Mutating a minibinder against a bacterial methyltransferase

A single histidine stood out at this site, on a loop among aromatic and acidic side chains. The target was a bacterial class I SAM-dependent methyltransferase, and the binder a helical protein of 68 residues. All structures were predicted, and every binding verdict was calculated from those models rather than measured.

Target: MNVAYDQYYQTENYFGEPYPELIQFMQDHPEKGKVLDLGCGQGRDAIALARLGYVVTGIDNSKVGIDQMLEISRAEKLKLEGQVGDIYSFDGFNEFDIILLDSMFHFAKEDREKEIGFLKKIVANIKKGGILICCMQDAEDKVKTFKETIDTEVNPILLVDKAFPYLFEDSESGQQFAIDYRMMVLKI

Starting binder: MNPRYFLRDLIDAVERNPDNADAAYDLLVRLVAEFDPDDDSPDPAARFLARHGVDTEDSAVRRILAAR

That histidine was the target's His106, which met the binder's first helix. The binder's N-terminus lay against the target's Phe15, and its second helix against Phe168 and Phe177. Each design was made from the best one so far, the baseline, and compared with it.

Design 1. With Y5K and R8S together, computed binding went down. The binder's Tyr5 had rested on the target's Ser103, Met104 and His106, while Arg8 had touched His106 and paired with Glu110. The variant had no reliable pose, and neither mutation could be blamed alone.

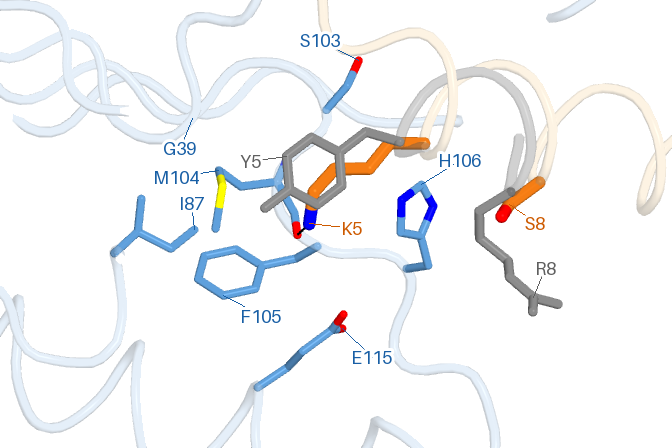
Y5K and R8S near the target's Ser103, Met104 and His106, with old side chains gray, new ones orange and target residues blue. In every panel, a dashed line is a polar contact in that particular model; the text goes by what most predictions agree on, which may be fewer bonds.

Design 2. R16Q was predicted to be tolerated. The binder's Arg16 had formed a salt bridge with the target's Asp141 but sat near the positive Lys142. Glutamine made no lasting contact, so losing an attraction and a repulsion may have cancelled out. The baseline stayed.

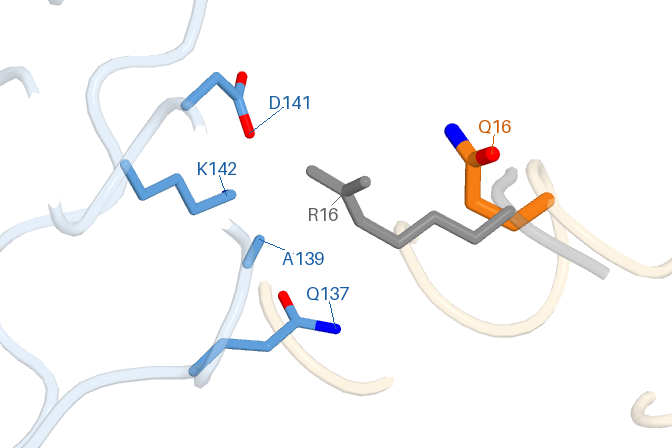
R16Q beside the target's Asp141 and Lys142.

Design 3. D9N, D26R and A46E together raised computed binding, and the pose shifted. The binder's Asp9 had hydrogen-bonded to the target's His106 and Tyr181, whereas Asn9 bonded to the Ser103 backbone and leaned on His106. Arg26 gave up aspartate's bonds to the target's Ser171 and lay against Phe177, plausibly relieving repulsion from Asp170. Position 46 made no steady contact either way. Credit could not be divided here, and all three entered the baseline.

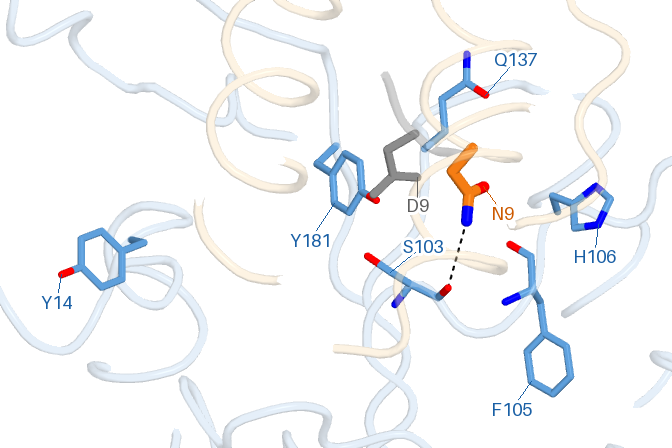
D9N among the target's Ser103, His106 and Tyr181.

Design 4. R16Q, tried on this new baseline, was predicted to be damaging. Arginine had touched the target's Ala139 and paired with Asp141, while glutamine only grazed Gln137, Ile179 and Asp180. The binder moved, and its Arg8, Asn9 and Arg26 each lost a contact. The effect of this mutation evidently depended on its surroundings.

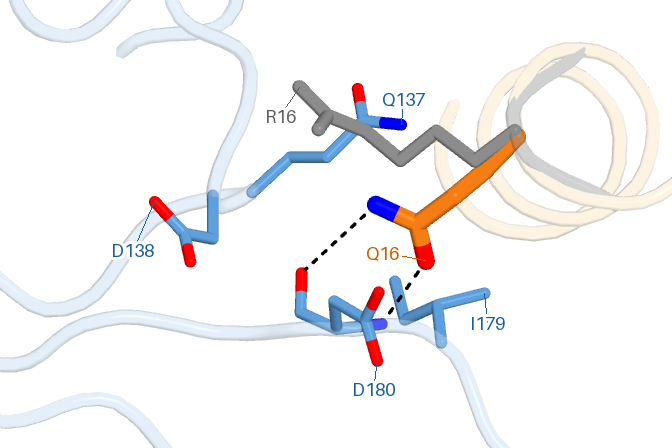
R16Q near the target's Gln137, Ile179 and Asp180, with the old binder laid onto the new pose.

Design 5. Computed binding fell with A23E. The binder's Ala23 had nestled against the target's Phe168, Phe177 and Ile179. No dependable pose emerged for glutamate, which was probably too large and too charged for that hydrophobic patch.

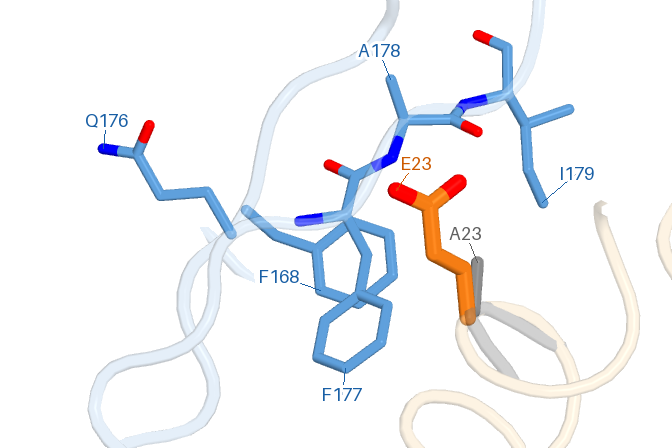
A23E by the target's Phe168, Phe177 and Ile179, with the variant laid onto the earlier pose.

Design 6. M1S sent computed binding sharply down. The binder's Met1 had lain against the target's Phe15 and made a backbone hydrogen bond with Cys40. Serine could in principle make that bond too, so the lack of a trustworthy pose pointed to the missing hydrophobic side chain.

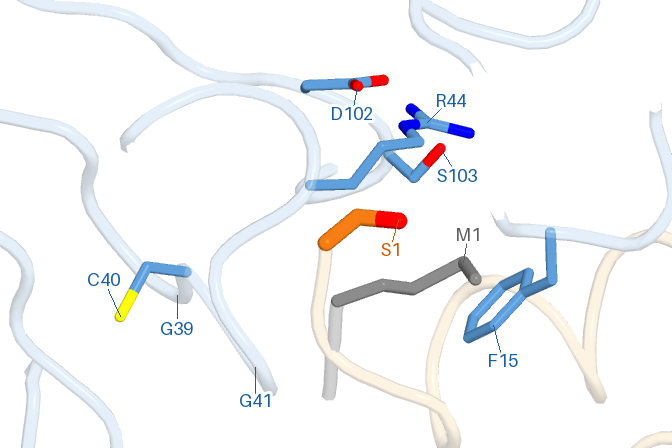
M1S near the target's Phe15 and Cys40.

Design 7. The pair D12H and A13N was predicted to be severely damaging. The binder's Asp12 had formed a salt bridge with the target's Lys142, and Ala13 had brushed Gln137 and Ile179. The variant could not be placed with confidence. Lost charge pairing or added bulk could each have contributed.

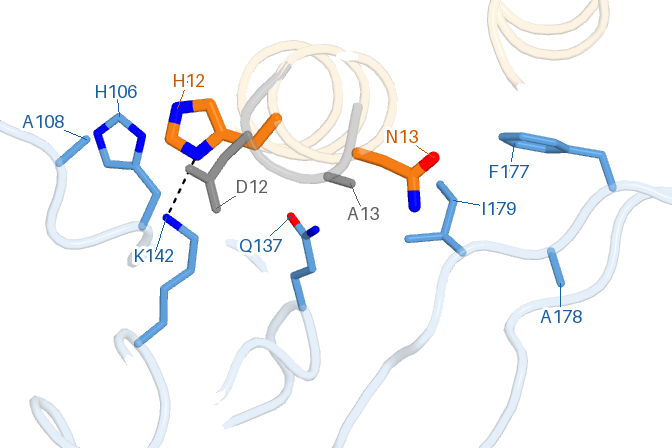
D12H and A13N near the target's Gln137, Lys142 and Ile179.

Design 8. Combining D12A, A13G and R16Y lowered computed binding. This removed the side chains that paired with the target's Lys142 and Asp141, and put glycine, a poor helix former, into the binder's first helix. Again the pose was uncertain, and the three effects could not be separated.

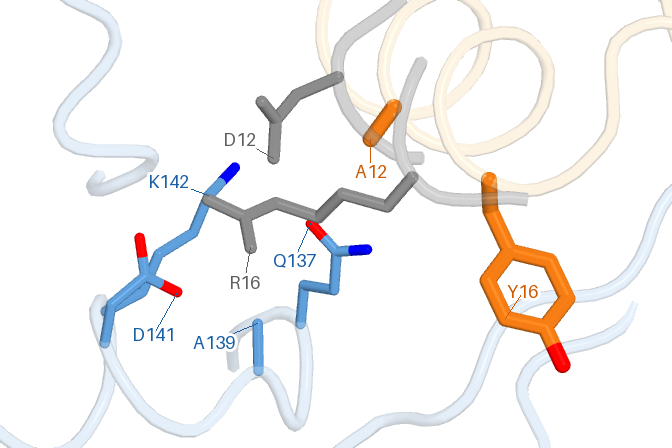
R16Y and D12A beside the target's Asp141 and Lys142.

Design 9. R4K was predicted to be advantageous. Neither side chain held a steady contact with the target, although the binder's Arg8 gained a hydrogen bond to the backbone of the target's Met104. The contacts offered little explanation beyond that. Lys4 joined the baseline.

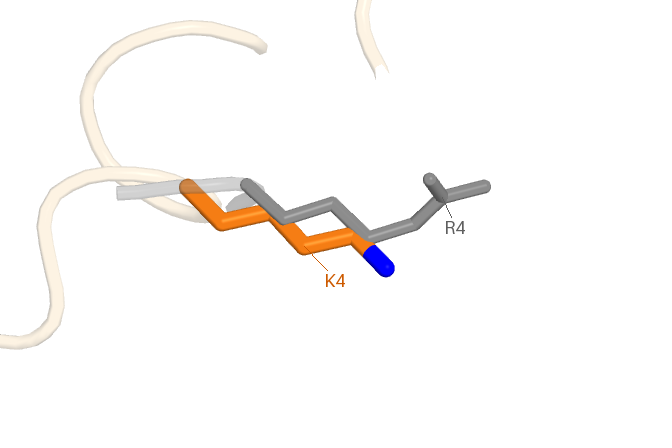
R4K, with no target residue close enough to draw.

Design 10. Computed binding went up with R16Q and L27N, and the pose changed. Gln16 traded arginine's salt bridge to the target's Asp141 for hydrogen bonds to Gln137 and the Asp180 backbone, plus contact with Ile179. Position 27 exchanged leucine's packing on the target's Phe168 and Ile179 for a bond to the Glu169 backbone. The binder's Lys4 and Arg8 also gained salt bridges to the target's Asp111 and Glu110. Since R16Q had never helped alone, Asn27 may have enabled the new fit, but it was not tested separately. Both were kept.

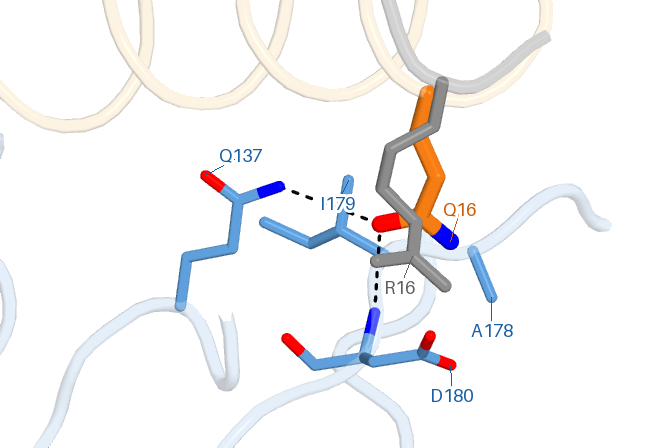
R16Q near the target's Gln137, Ile179 and Asp180, with the old binder laid onto the new pose.

Design 11. H52Q brought a steep drop in computed binding. Neither residue, on the binder's third helix, made steady contact with the target. Yet the binder's Leu10 and Ala13 came off the target's Phe168, and Gln16 lost its bond to Gln137. An indirect effect through the fold was possible, though the contacts did not establish one.

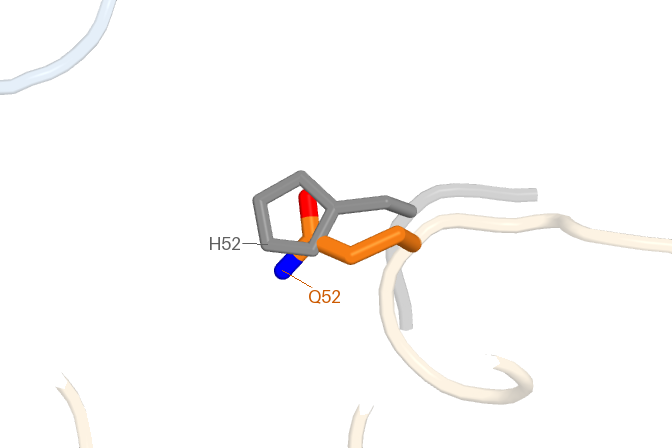
H52Q, with no target residue within drawing range.

Design 12. R30F was predicted to be highly damaging. The binder's Arg30 had only skimmed the target's Tyr14, Glu169 and Ser171, and the variant had no credible pose. A rigid, nonpolar ring may have suited this polar edge poorly, but such light contacts hardly explained so large a loss.

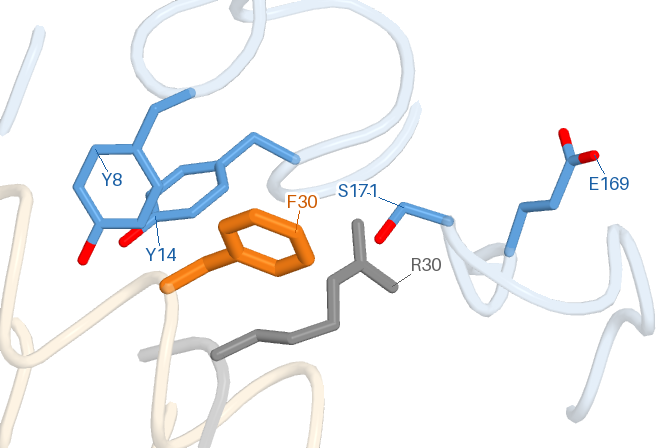
R30F near the target's Tyr14, Glu169 and Ser171.

Design 13. With P3V, A33R and D55F, computed binding declined. Valine grazed the target's Phe15 as proline had, position 33 stayed out of contact, and Phe55 lost the backbone hydrogen bond that Asp55 had made to the target's Glu110. The binder's Met1 and Asn2 also lost bonds to the target's Cys40 and Asn61. No single mutation was shown to be responsible.

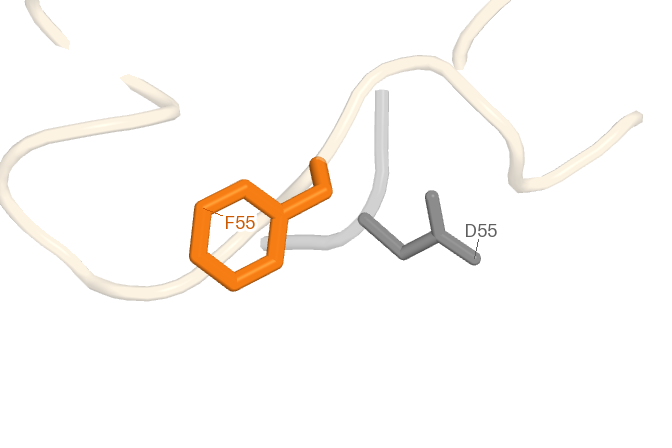
D55F, with the old binder laid onto the new pose and no target residue near enough to draw.

Design 14. Y5G was predicted to be strongly advantageous. Tyrosine had pressed on the target's Gly39, Ser103 and Met104, whereas glycine made a backbone hydrogen bond to His106. The binder's Met1 swapped its backbone bond with the target's Cys40 for bonds with Gly39 and Gly41, and Asn9 gained a bond to His106 as Asp12 lost one. Removing the ring probably let the N-terminal end settle better, outweighing glycine's usual cost in a helix. This became the baseline.

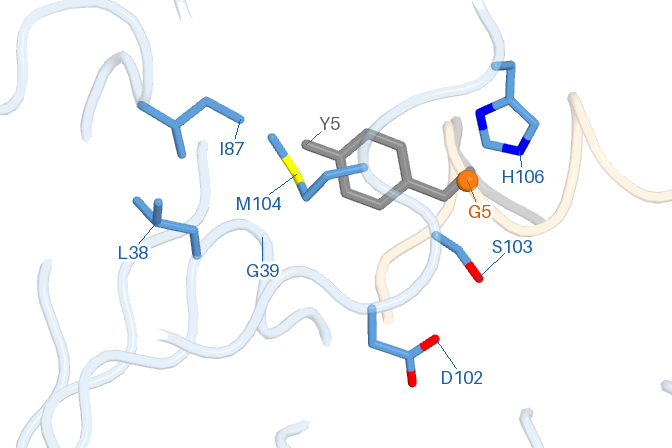
Y5G among the target's Gly39, Ser103, Met104 and His106.

Design 15. M1A cut computed binding heavily. Methionine had by now been touching the target's Phe15, Arg44, Ser103 and Tyr166, and alanine kept no steady contact. The binder's Asn2 also lost its hold on the target's Gly39 and Asp60. As with serine, a short side chain seemed unable to anchor the terminus.

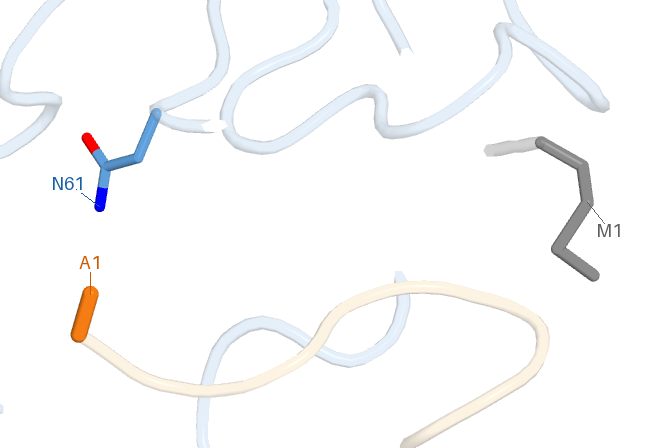
M1A near the target's Asn61, with the old binder laid onto the new pose.

Design 16. Computed binding went far down with A24E. The binder's Ala24 had just reached the target's Phe177, and glutamate found no steady partner. The pose shifted, with the binder's Met1 leaving the target's Gly39, Gly41 and Tyr166 for Asp45 and Asp102. A larger, charged residue beside the aromatic patch may have displaced the whole binder.

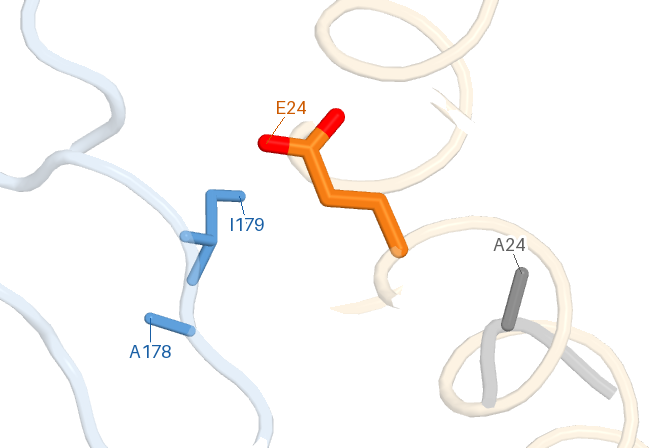
A24E near the target's Ala178 and Ile179, with the old binder laid onto the new pose.

Design 17. N9D, restoring the original residue, was predicted to be very damaging. Aspartate kept asparagine's hydrogen bonds to the target's His106 and Tyr181 and added one to Ser103, but lost contact with Tyr166, Phe168 and Ile179. Burying a charge among those side chains probably cost more than the extra bond returned. This isolated the preference for Asn9, at least on this baseline.

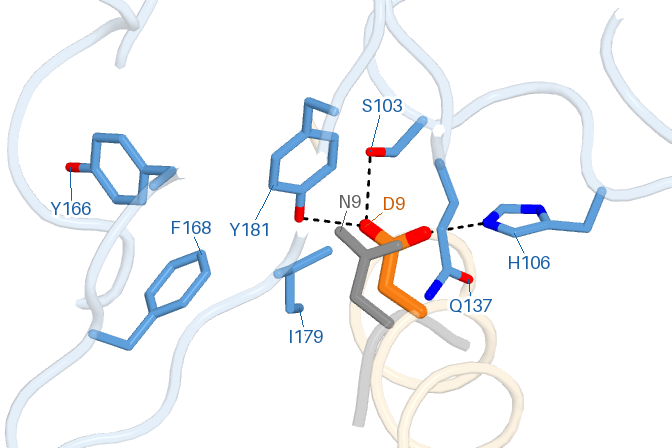
N9D among the target's His106, Tyr166, Phe168, Ile179 and Tyr181.

Design 18. M1L left computed binding about the same. Leucine retained methionine's contacts with the target's Phe15 and Arg44 and the backbone bond to Gly39, though not those with Ser103, Tyr166 or Gly41. Another large hydrophobic residue apparently sufficed. The baseline kept Met1.

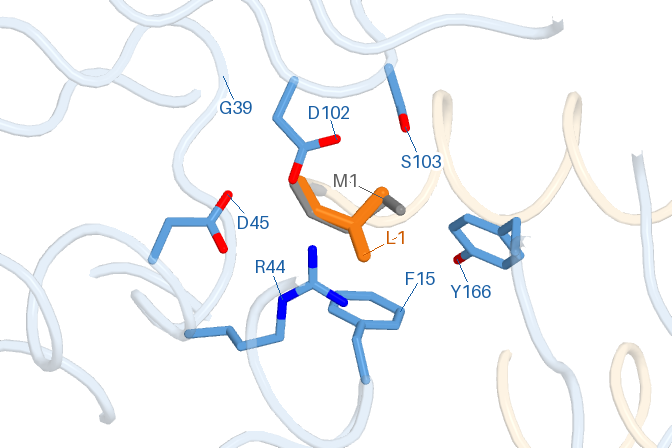
M1L near the target's Phe15, Gly39 and Arg44.

The best overall was design 14, carrying R4K, Y5G, D9N, R16Q, D26R, L27N and A46E. It had a confidently modelled interface and was predicted to bind far better than the starting binder.

Final binder: MNPKGFLRNLIDAVEQNPDNADAAYRNLVRLVAEFDPDDDSPDPAERFLARHGVDTEDSAVRRILAAR

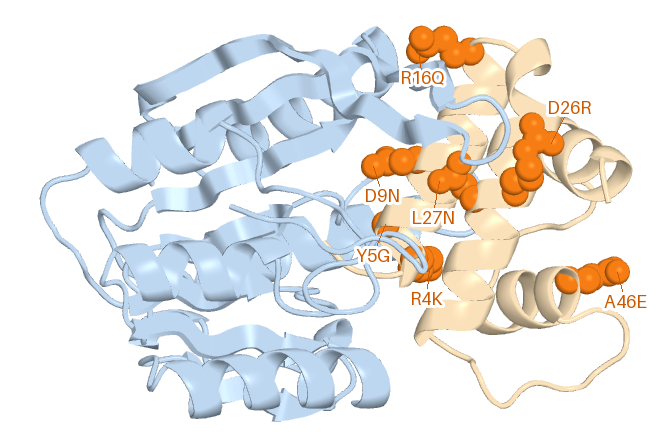
The final complex, with the target pale blue, the binder pale orange and the side chains that differ from the start as orange spheres.

For this target, the predictions favored a large hydrophobic residue, methionine or leucine, at binder position 1 against the target's Phe15, with the binder's terminal backbone bonded to Gly39. They preferred glycine to tyrosine at position 5 beside the target's His106, and neutral asparagine to aspartate at position 9. The target's Phe168 and Phe177 were covered by the binder's Phe6, Leu10, Ala13 and Ala23, and its Tyr14 and Phe15 by Leu31 and Phe35, although most of these were never varied alone.

The favored model also matched charges around that core: binder Lys4 and Arg8 with the target's Glu110 and Asp111, binder Asp12 with Lys142, and binder Arg26 with Asp170 and Glu172. Gln16 and Asn27 were favored as a pair. The predictions argued against short side chains at position 1, acidic ones at 9, 23 or 24, phenylalanine at 30, and glutamine in place of His52, even though that residue made no steady contact with the target.